Antibody changes at the surface of a spore coat protein

The target was a spore coat protein from Butyricicoccus pullicaecorum, or possibly one domain of it: MDYALYDKVQAELGMIADVYGKECKNIIDSACNDPVMRDALLDLTKATQNALNQLAGCISESLIASSK

The starting binder was an antibody Fv: VH: EVQLVESGGGLVQPGGSLRLSCAASGFNIRNHMIHWVRQAPGKGLEWVAAIYPKAGVTYYADSVKGRFTISADTSKNTAYLQMNSLRAEDTAVYYCSRLGLTPDNKVWGQGTLVTVSS VL: DIQMTQSPSSLSASVGDRVTITCRASQDISDALAWYQQKPGKAPKLLIYSADNLDSGVPSRFSGSRSGTDFTLTISSLQPEDFATYYCQQLQYLPLTFGQGTKVEIK

Predicted starting complex, target first:
């Protein structure tokens, strides 16, 4: 099983999710003064990051299957 | 903060069974390969098993095939190592880890000691 | 399976010495190799990842290199805190495998 390829793909997709979260937080911090709305937008950001991480899992599953 | 915490080690007689737990926090184990590595007292590191929880795919070292079963419960964010037909040579500190090529993916627990002795 | 042959199994050196530890892979593993430091009673600590990249917070006296299937960990000037056992690990293919370890002792 090609573990280095699996791990590299996981690391790159994780970094994409991290960059997305940081960019969204910067936008929210600069554009939103309402604490209730700010918390809701941060929760949406987290939900989207979780979806990106699930996509990383789907890609990894395909890589694992193709190595057999 | 990404953490892995092992538990369930102890003293067991040869032929006995023991189940180790690896509780994860700060990330979702569903999309990450989780590994067990062991180290016998005064000896080197030995890779034991891995699971990719989303697909349920498992891998084992030859030394433990047929005796150990790695599993995961994603709802509890926890991986397990079921150890059956234990032998004296299975005596070791057992670590769980997210062994990877980058530092962010190299997370080690503190280890849990398994002693197989009469 | 990929066998990692690590040498020497132990060495004695003085503070200030240059120390070289080698690992040889039984087949091509590209740069998918890590070096760990382990002190008694502790989990392994990452030093070098991807053959030659220094982990954050690791002193610059540590370095890694690769020539084909031969990998080298170098400590340019040994310090008292460097007494430990060092392991290489290949991460190219499952099963992941470790070298046998090198115990570094003060003379």
């Amino acid at each position: 099983m090609d573990y280095a390829l699996y791990d590299k793909v996981q690391a790159e997709l994780g970094m994409i999710a991290d960059v997305y979260g940081k960019e969204c937080k910067n936008i929210i911090d600069s554009a939103c003064n309402d604490p209730v709305m700010r918390d809701a937008l941060l929760d949406l950001t987290k939900a989207t990051q979780n979806a990106l991480n699930q996509l990383a899992g789907c890609i990894s599953e395909s890589l694992i299957a193709s190595s057999k | 903060e990404v953490q892995l915490v092992e538990s369930g080690g102890g003293l067991v007689q040869p032929g006995g069974s023991l189940r180790l737990s690896c509780a994860a926090s700060g990330f979702n184990i569903r999309n990450h390969m989780i590994h067990w590595v062991r180290q016998a007292p005064g000896k080197g590191l030995e890779w034991v098993a891995a699971i990719y929880p989303k697909a349920g795919v498992t891998y084992y070292a030859d030394s433990v095939k047929g005796r150990f079963t790695i599993s995961a419960d994603t709802s509890k964010n926890t991986a397990y190592l079921q150890m059956n037909s234990l032998r004296a040579e299975d005596t070791a500190v057992y670590y769980c880890s997210r062994l990877g090529l980058t530092p962010d993916n190299k997370v080690w627990g503190q280890g849990t000691l398994v002693t197989v002795s009469s | 399976d990929i066998q990692m042959t690590q040498s020497p199994s132990s060495l004695s050196a003085s503070v200030g010495d240059r120390v070289t530890i080698t690992c040889r892979a039984s087949q091509d593993i590209s740069d998918a190799l890590a070096w760990y430091q382990q002190k008694p009673g502790k989990a392994p600590k990452l030093l070098i990842y991807s053959a030659d990249n220094l982990d954050s917070g690791v002193p610059s006296r540590f370095s890694g290199s690769r020539s084909g299937t031969d990998f080298t960990l170098t400590i340019s000037s040994l310090q008292p805190e460097d007494f430990a056992t060092y392991y290489c690990q290949q991460l190219q293919y499952l099963p992941l495998t470790f070298g046998q370890g090198t115990k570094v002792e003060i003379k």

Numbering runs sequentially along each chain and follows no antibody scheme. All structures and binding changes came from computational predictions, not measurements.

The site comprised the target's M1 and D2, a helical stretch from Y3 to A11, and another from N53 to I64. Light-chain CDR3 lay along the target's first residues, heavy-chain CDR1 and CDR3 met the first stretch, and heavy-chain CDR2 faced the second. Each mutant was compared with the parent sequence, meaning the best design up to that point.

1. The first mutant was heavy-chain N105I + light-chain Y93P. N105 had grazed target D7 and A11, and Y93 had rested against target D2. Predicted binding was greatly reduced, and the parent sequence stayed. No reliable bound structure emerged. Proline may have distorted a loop whose backbone hydrogen-bonded to the target, though its effect could not be separated from isoleucine's.

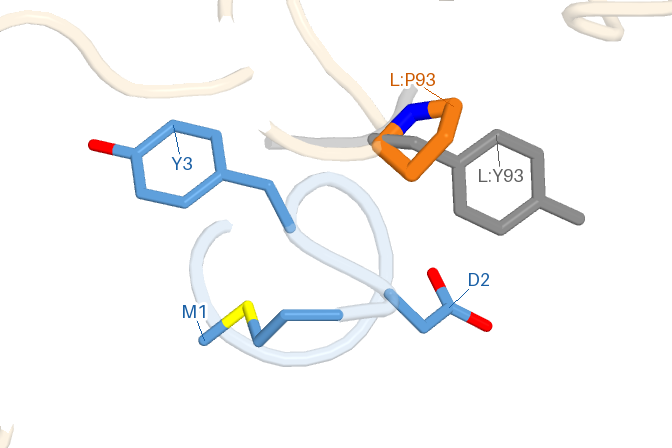
Light-chain Y93P, overlaid on the parent's pose near target M1, D2 and Y3, with the old side chain gray, the new one orange and target residues blue. Here and below, any dashes link polar atoms that lie close in one sampled model; the text follows the consensus of the predictions, so the two can differ.

2. Heavy-chain H35L + light-chain L91F altered two residues nestled against target Y3. H35 also hydrogen-bonded to that tyrosine, and L91 shared a backbone hydrogen bond with target A4. The mutant was a poorer predicted binder and was dropped. Its placement was uncertain, but leucine cannot supply histidine's side-chain hydrogen bond, and phenylalanine may have crowded Y3.

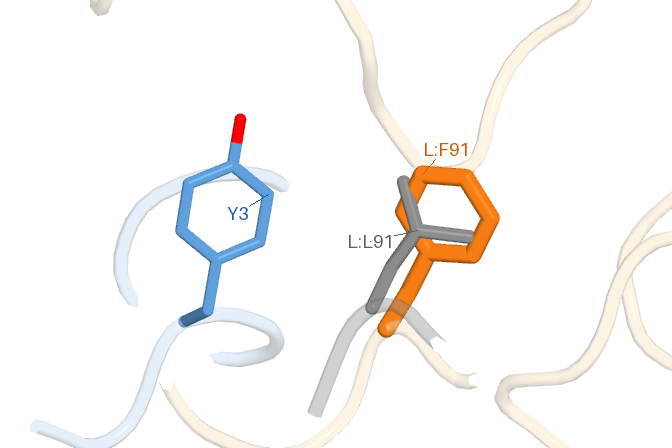
Light-chain L91F beside target Y3.

3. In heavy-chain H32R + K54R, the histidine had only brushed target Y6 and Q10, while the lysine had lain against target G57. Predicted binding improved, and this became the parent sequence. R32 still made only glancing contacts. R54 covered target G57 and C58, hydrogen-bonded to Q54 and formed a salt bridge with E61. Elsewhere on the heavy chain, R30 gained a hydrogen bond to target Q54, N105 gained one to D7, and M33 reached I64. Arginine's broad, charged tip, able to engage several partners, was a plausible contributor, although neither change was tested alone.

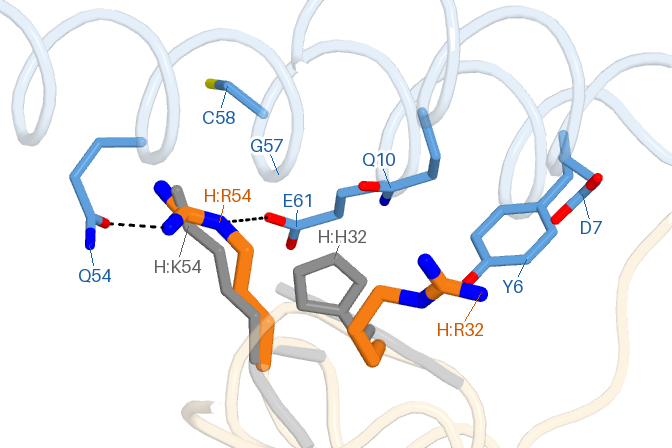
Heavy-chain H32R and K54R with target Y6, D7, Q10, Q54, G57, C58 and E61.

4. Heavy-chain R54P + Y59P replaced that bridging arginine and a tyrosine that touched target M1. The result was a poorer predicted binder, so both were restored. Neither proline kept a steady hold on the target, and heavy-chain R30 and N31 lost contacts with target Q54 and G57, respectively. New contacts from heavy-chain Y52 to target Q10 and light-chain Y93 to target M1 apparently did not compensate for the lost salt bridge and packing.

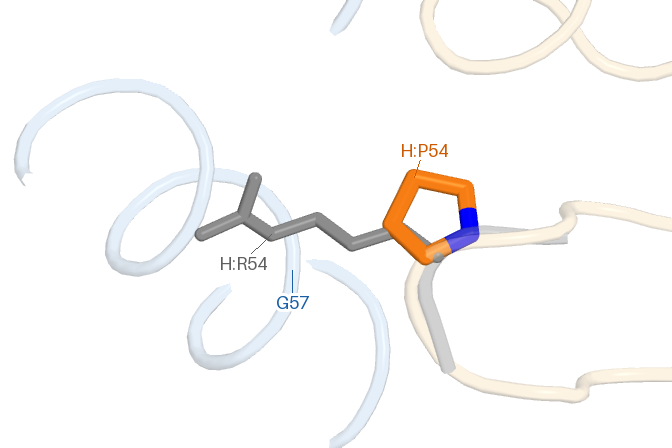
Heavy-chain R54P near target G57, with the parent overlaid on the mutant's pose.

5. Next came heavy-chain Y52F + light-chain Q92F. Y52 had sat against target Y6, S60, E61 and I64 and hydrogen-bonded to the G57 backbone. Q92 had hydrogen-bonded to target D2 and, through its backbone, to Y3 and A4. This better predicted binder became the parent sequence. F52 kept the packing and extended it to G57, while F92 kept the backbone bonds and leaned on A4. Heavy-chain N31 and R32 gained hydrogen bonds to target Q54 and Q10, respectively, though heavy-chain L101 left A4 and N105 lost its bond to D7. Close nonpolar fit seemed to matter more than the two replaced side chains' hydrogen bonds.

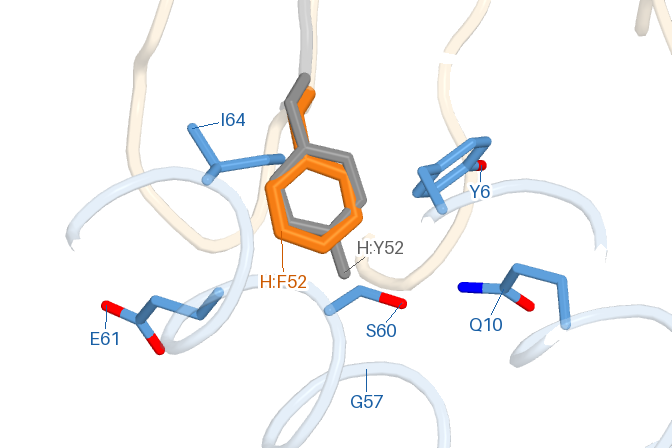
Heavy-chain Y52F among target Y6, Q10, G57, S60, E61 and I64.

6. Light-chain F92H + L96Y changed the ring lying on target A4 and a leucine that pressed against target Y3. Predicted binding fell sharply, and the parent sequence was kept. The complex could not be modelled with confidence. A bulky tyrosine may have left too little room for Y3, or the more polar histidine may have suited A4 badly.

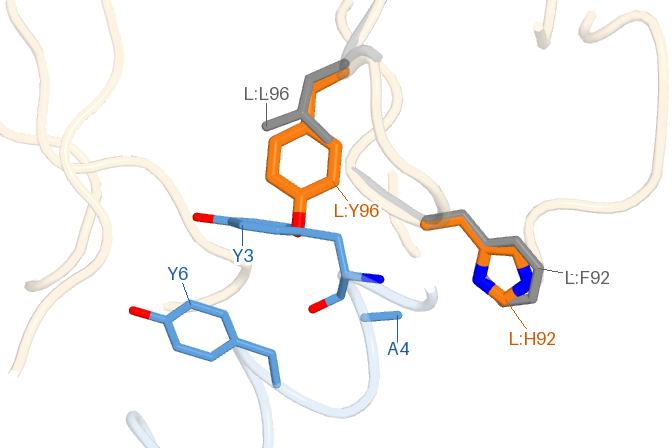
Light-chain F92H and L96Y, overlaid on the parent's pose near target Y3, A4 and Y6.

7. Heavy-chain M33Y + R54Y introduced two tyrosines. M33 had fitted among target M1, Y3, Y6 and I64, with a backbone hydrogen bond to Y6, and R54 had spanned target Q54 to E61. The mutant was a far poorer predicted binder and was set aside. With no dependable structure, the reason was conjectural: a rigid ring might not fit where flexible methionine had, and uncharged tyrosine could not replace the salt bridge.

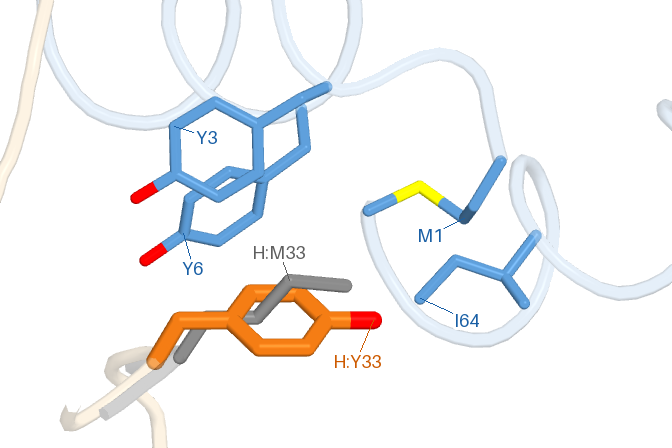
Heavy-chain M33Y with target M1, Y3, Y6 and I64.

8. In heavy-chain L99Y + light-chain Y93S, the leucine had made a backbone hydrogen bond to target Y3, and the tyrosine had covered target M1 and D2. Predicted binding was reduced, leaving the parent sequence in place. Y99 preserved the backbone bond, but little S93 only skimmed M1 and Y3. Lost cover over the target's N-terminus was the more visible explanation, though Y99 could have contributed.

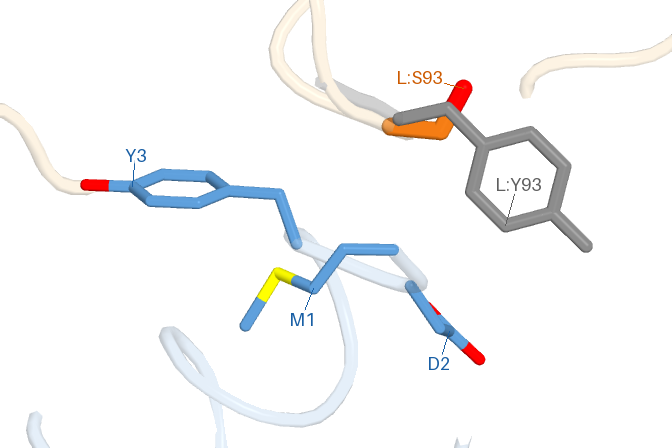
Light-chain Y93S near target M1, D2 and Y3.

9. Heavy-chain L101K + light-chain L94M exchanged two leucines. L101 had lain against target D7 and L94 against target M1 and Y3, with backbone hydrogen bonds to D7 and M1, respectively. The mutant was a better predicted binder and took over as the parent sequence. Those contacts all survived, K101 also reached target A11, and light-chain Y93 gained a hydrogen bond to the M1 backbone. Long, flexible side chains may have settled more closely onto the surface. Lysine's charge might also have suited acidic D7, although no salt bridge appeared.

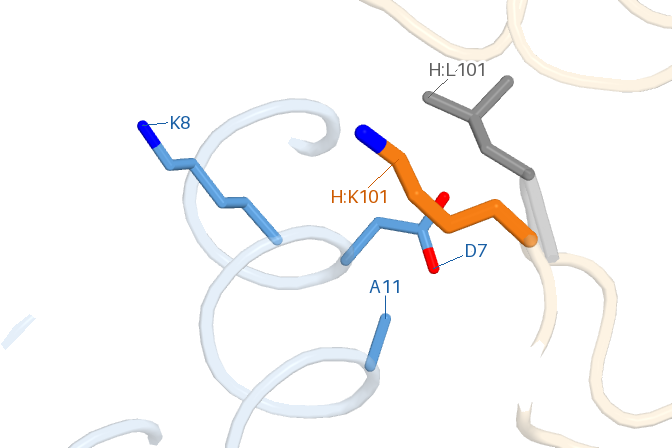
Heavy-chain L101K beside target D7, K8 and A11.

10. Heavy-chain A55N + N105S changed an alanine touching target E61 and an asparagine that by now had no consistent contact. Predicted binding was essentially unchanged, and neither change was kept. N55 rested on E61 as alanine had, and S105 stayed unengaged, so the interface apparently gained nothing.

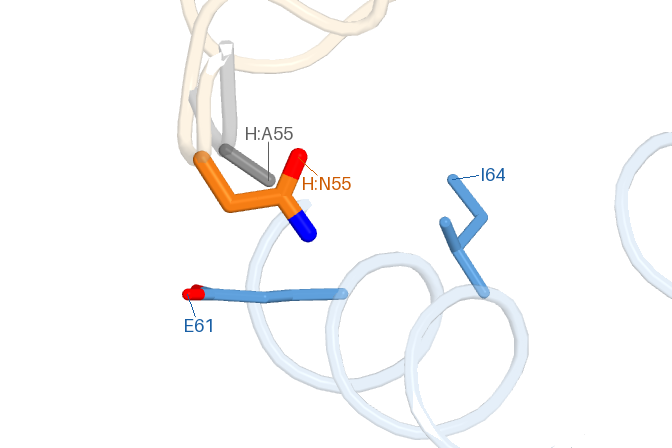
Heavy-chain A55N near target E61 and I64.

11. Heavy-chain A55N + light-chain S30Y paired the same change beside target E61 with one at a serine lacking steady contact. The mutant was about as good a predicted binder as the parent sequence, which remained. N55 again simply touched E61, and Y30 found no lasting partner, suggesting that both positions had room to spare.

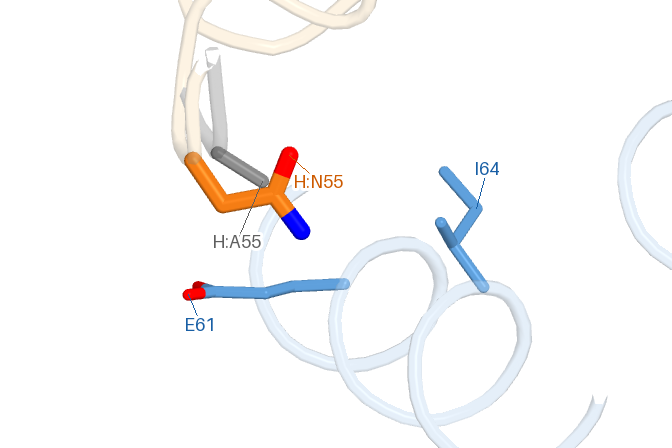
Heavy-chain A55N in this mutant, with target E61 and I64.

12. In heavy-chain T102M + light-chain S30Y, the threonine had just grazed target A11, and the serine had been unengaged. Predicted binding stayed about level, so the parent sequence stood. M102 made fuller contact with A11, while Y30 again made no steady contact. Extra packing at this edge of the site seemed to be worth little.

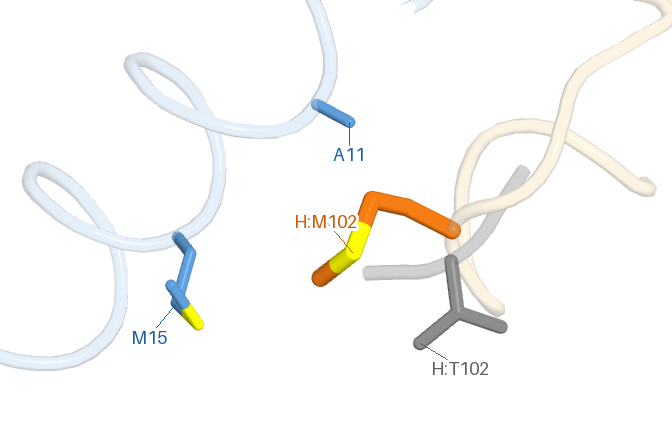
Heavy-chain T102M near target A11 and M15.

13. Heavy-chain R32N + light-chain A32F replaced an arginine hydrogen-bonded to target Q10 and an alanine that brushed target A4. Predicted binding was reduced, and the mutant was discarded. F32 settled against A4, but the shorter N32 only skimmed target Y6 and Q10. Heavy-chain M33 lost its packing with target M1 and I64, and K101 its packing with D7. Either the missing hydrogen bond or the added bulk may have shifted the fit.

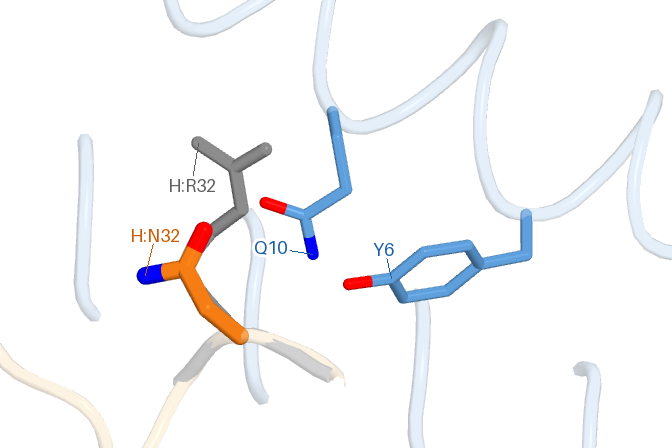
Heavy-chain R32N near target Y6 and Q10.

14. Heavy-chain F52W + light-chain Y93H swapped two rings. F52 had nestled between target Y6 and the G57 to I64 stretch, while Y93 had covered target M1 and D2 and hydrogen-bonded to the M1 backbone. This was a poorer predicted binder and was not carried forward. W52 reached M1 but left G57, and H93 made only faint contacts. Heavy-chain M33 and V57 parted from target I64, and light-chain M94 lost its backbone bond to M1. Tryptophan may have been too large for its space and histidine too small for its own.

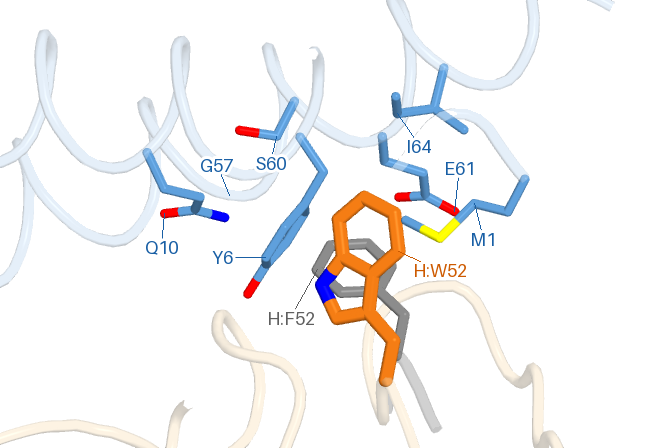
Heavy-chain F52W among target M1, Y6, Q10, G57, S60, E61 and I64.

15. Heavy-chain R54Y + R98G removed the arginine that bridged to target E61 and another with a backbone hydrogen bond to target Y3. Predicted binding was much reduced, and the parent sequence was retained. No trustworthy placement was found. Losing the salt bridge was a plausible cause, as in mutants 4 and 7, but glycine could also have loosened heavy-chain CDR3.

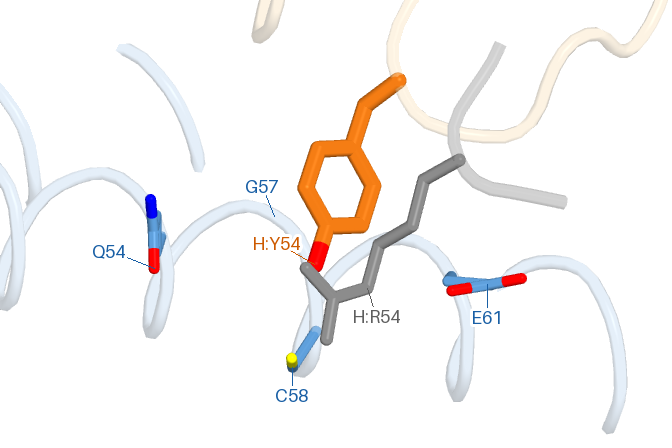
Heavy-chain R54Y with target Q54, G57, C58 and E61.

The best design was mutant 9, carrying heavy-chain H32R + Y52F + K54R + L101K and light-chain Q92F + L94M. It was a far better predicted binder than the start, with a moderately confident modelled interface. Its sequence was: VH: EVQLVESGGGLVQPGGSLRLSCAASGFNIRNRMIHWVRQAPGKGLEWVAAIFPRAGVTYYADSVKGRFTISADTSKNTAYLQMNSLRAEDTAVYYCSRLGKTPDNKVWGQGTLVTVSS VL: DIQMTQSPSSLSASVGDRVTITCRASQDISDALAWYQQKPGKAPKLLIYSADNLDSGVPSRFSGSRSGTDFTLTISSLQPEDFATYYCQQLFYMPLTFGQGTKVEIK

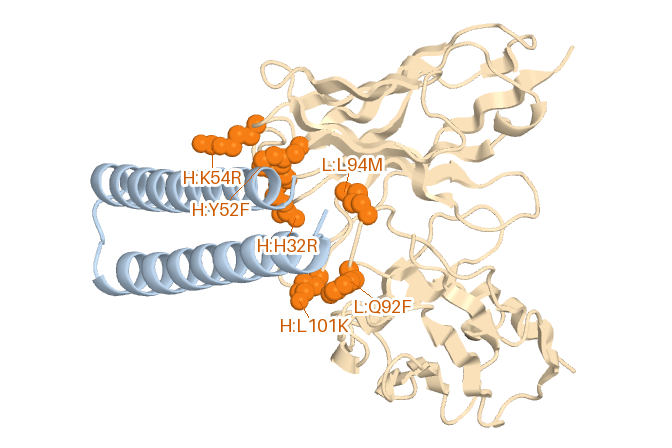
The final complex, with the target pale blue, the binder pale orange and side chains that differ from the start as orange spheres.

Because changes came in pairs, the preferences at single positions remained inferences. The predictions favored a snug enclosure for target Y3, built from heavy-chain M33 and hydrogen-bonding H35 with light-chain L91 and L96. They favored a light-chain CDR3 whose backbone paired with the target's first residues, with phenylalanine at 92 on A4, tyrosine at 93 over M1 and D2, and methionine at 94 against M1 and Y3. On the heavy chain, they favored phenylalanine at 52 between the helical stretches, arginine at 54 for target Q54 and E61, arginine at 32 for Q10, and lysine at 101 along D7 and A11.

The changes tried at heavy-chain 55 and 102 and light-chain 30 made little difference. The predictions argued against prolines in the contacting loops, larger rings around target Y3 or at heavy-chain 52, smaller residues at light-chain 93, and giving up the positive charge facing target E61.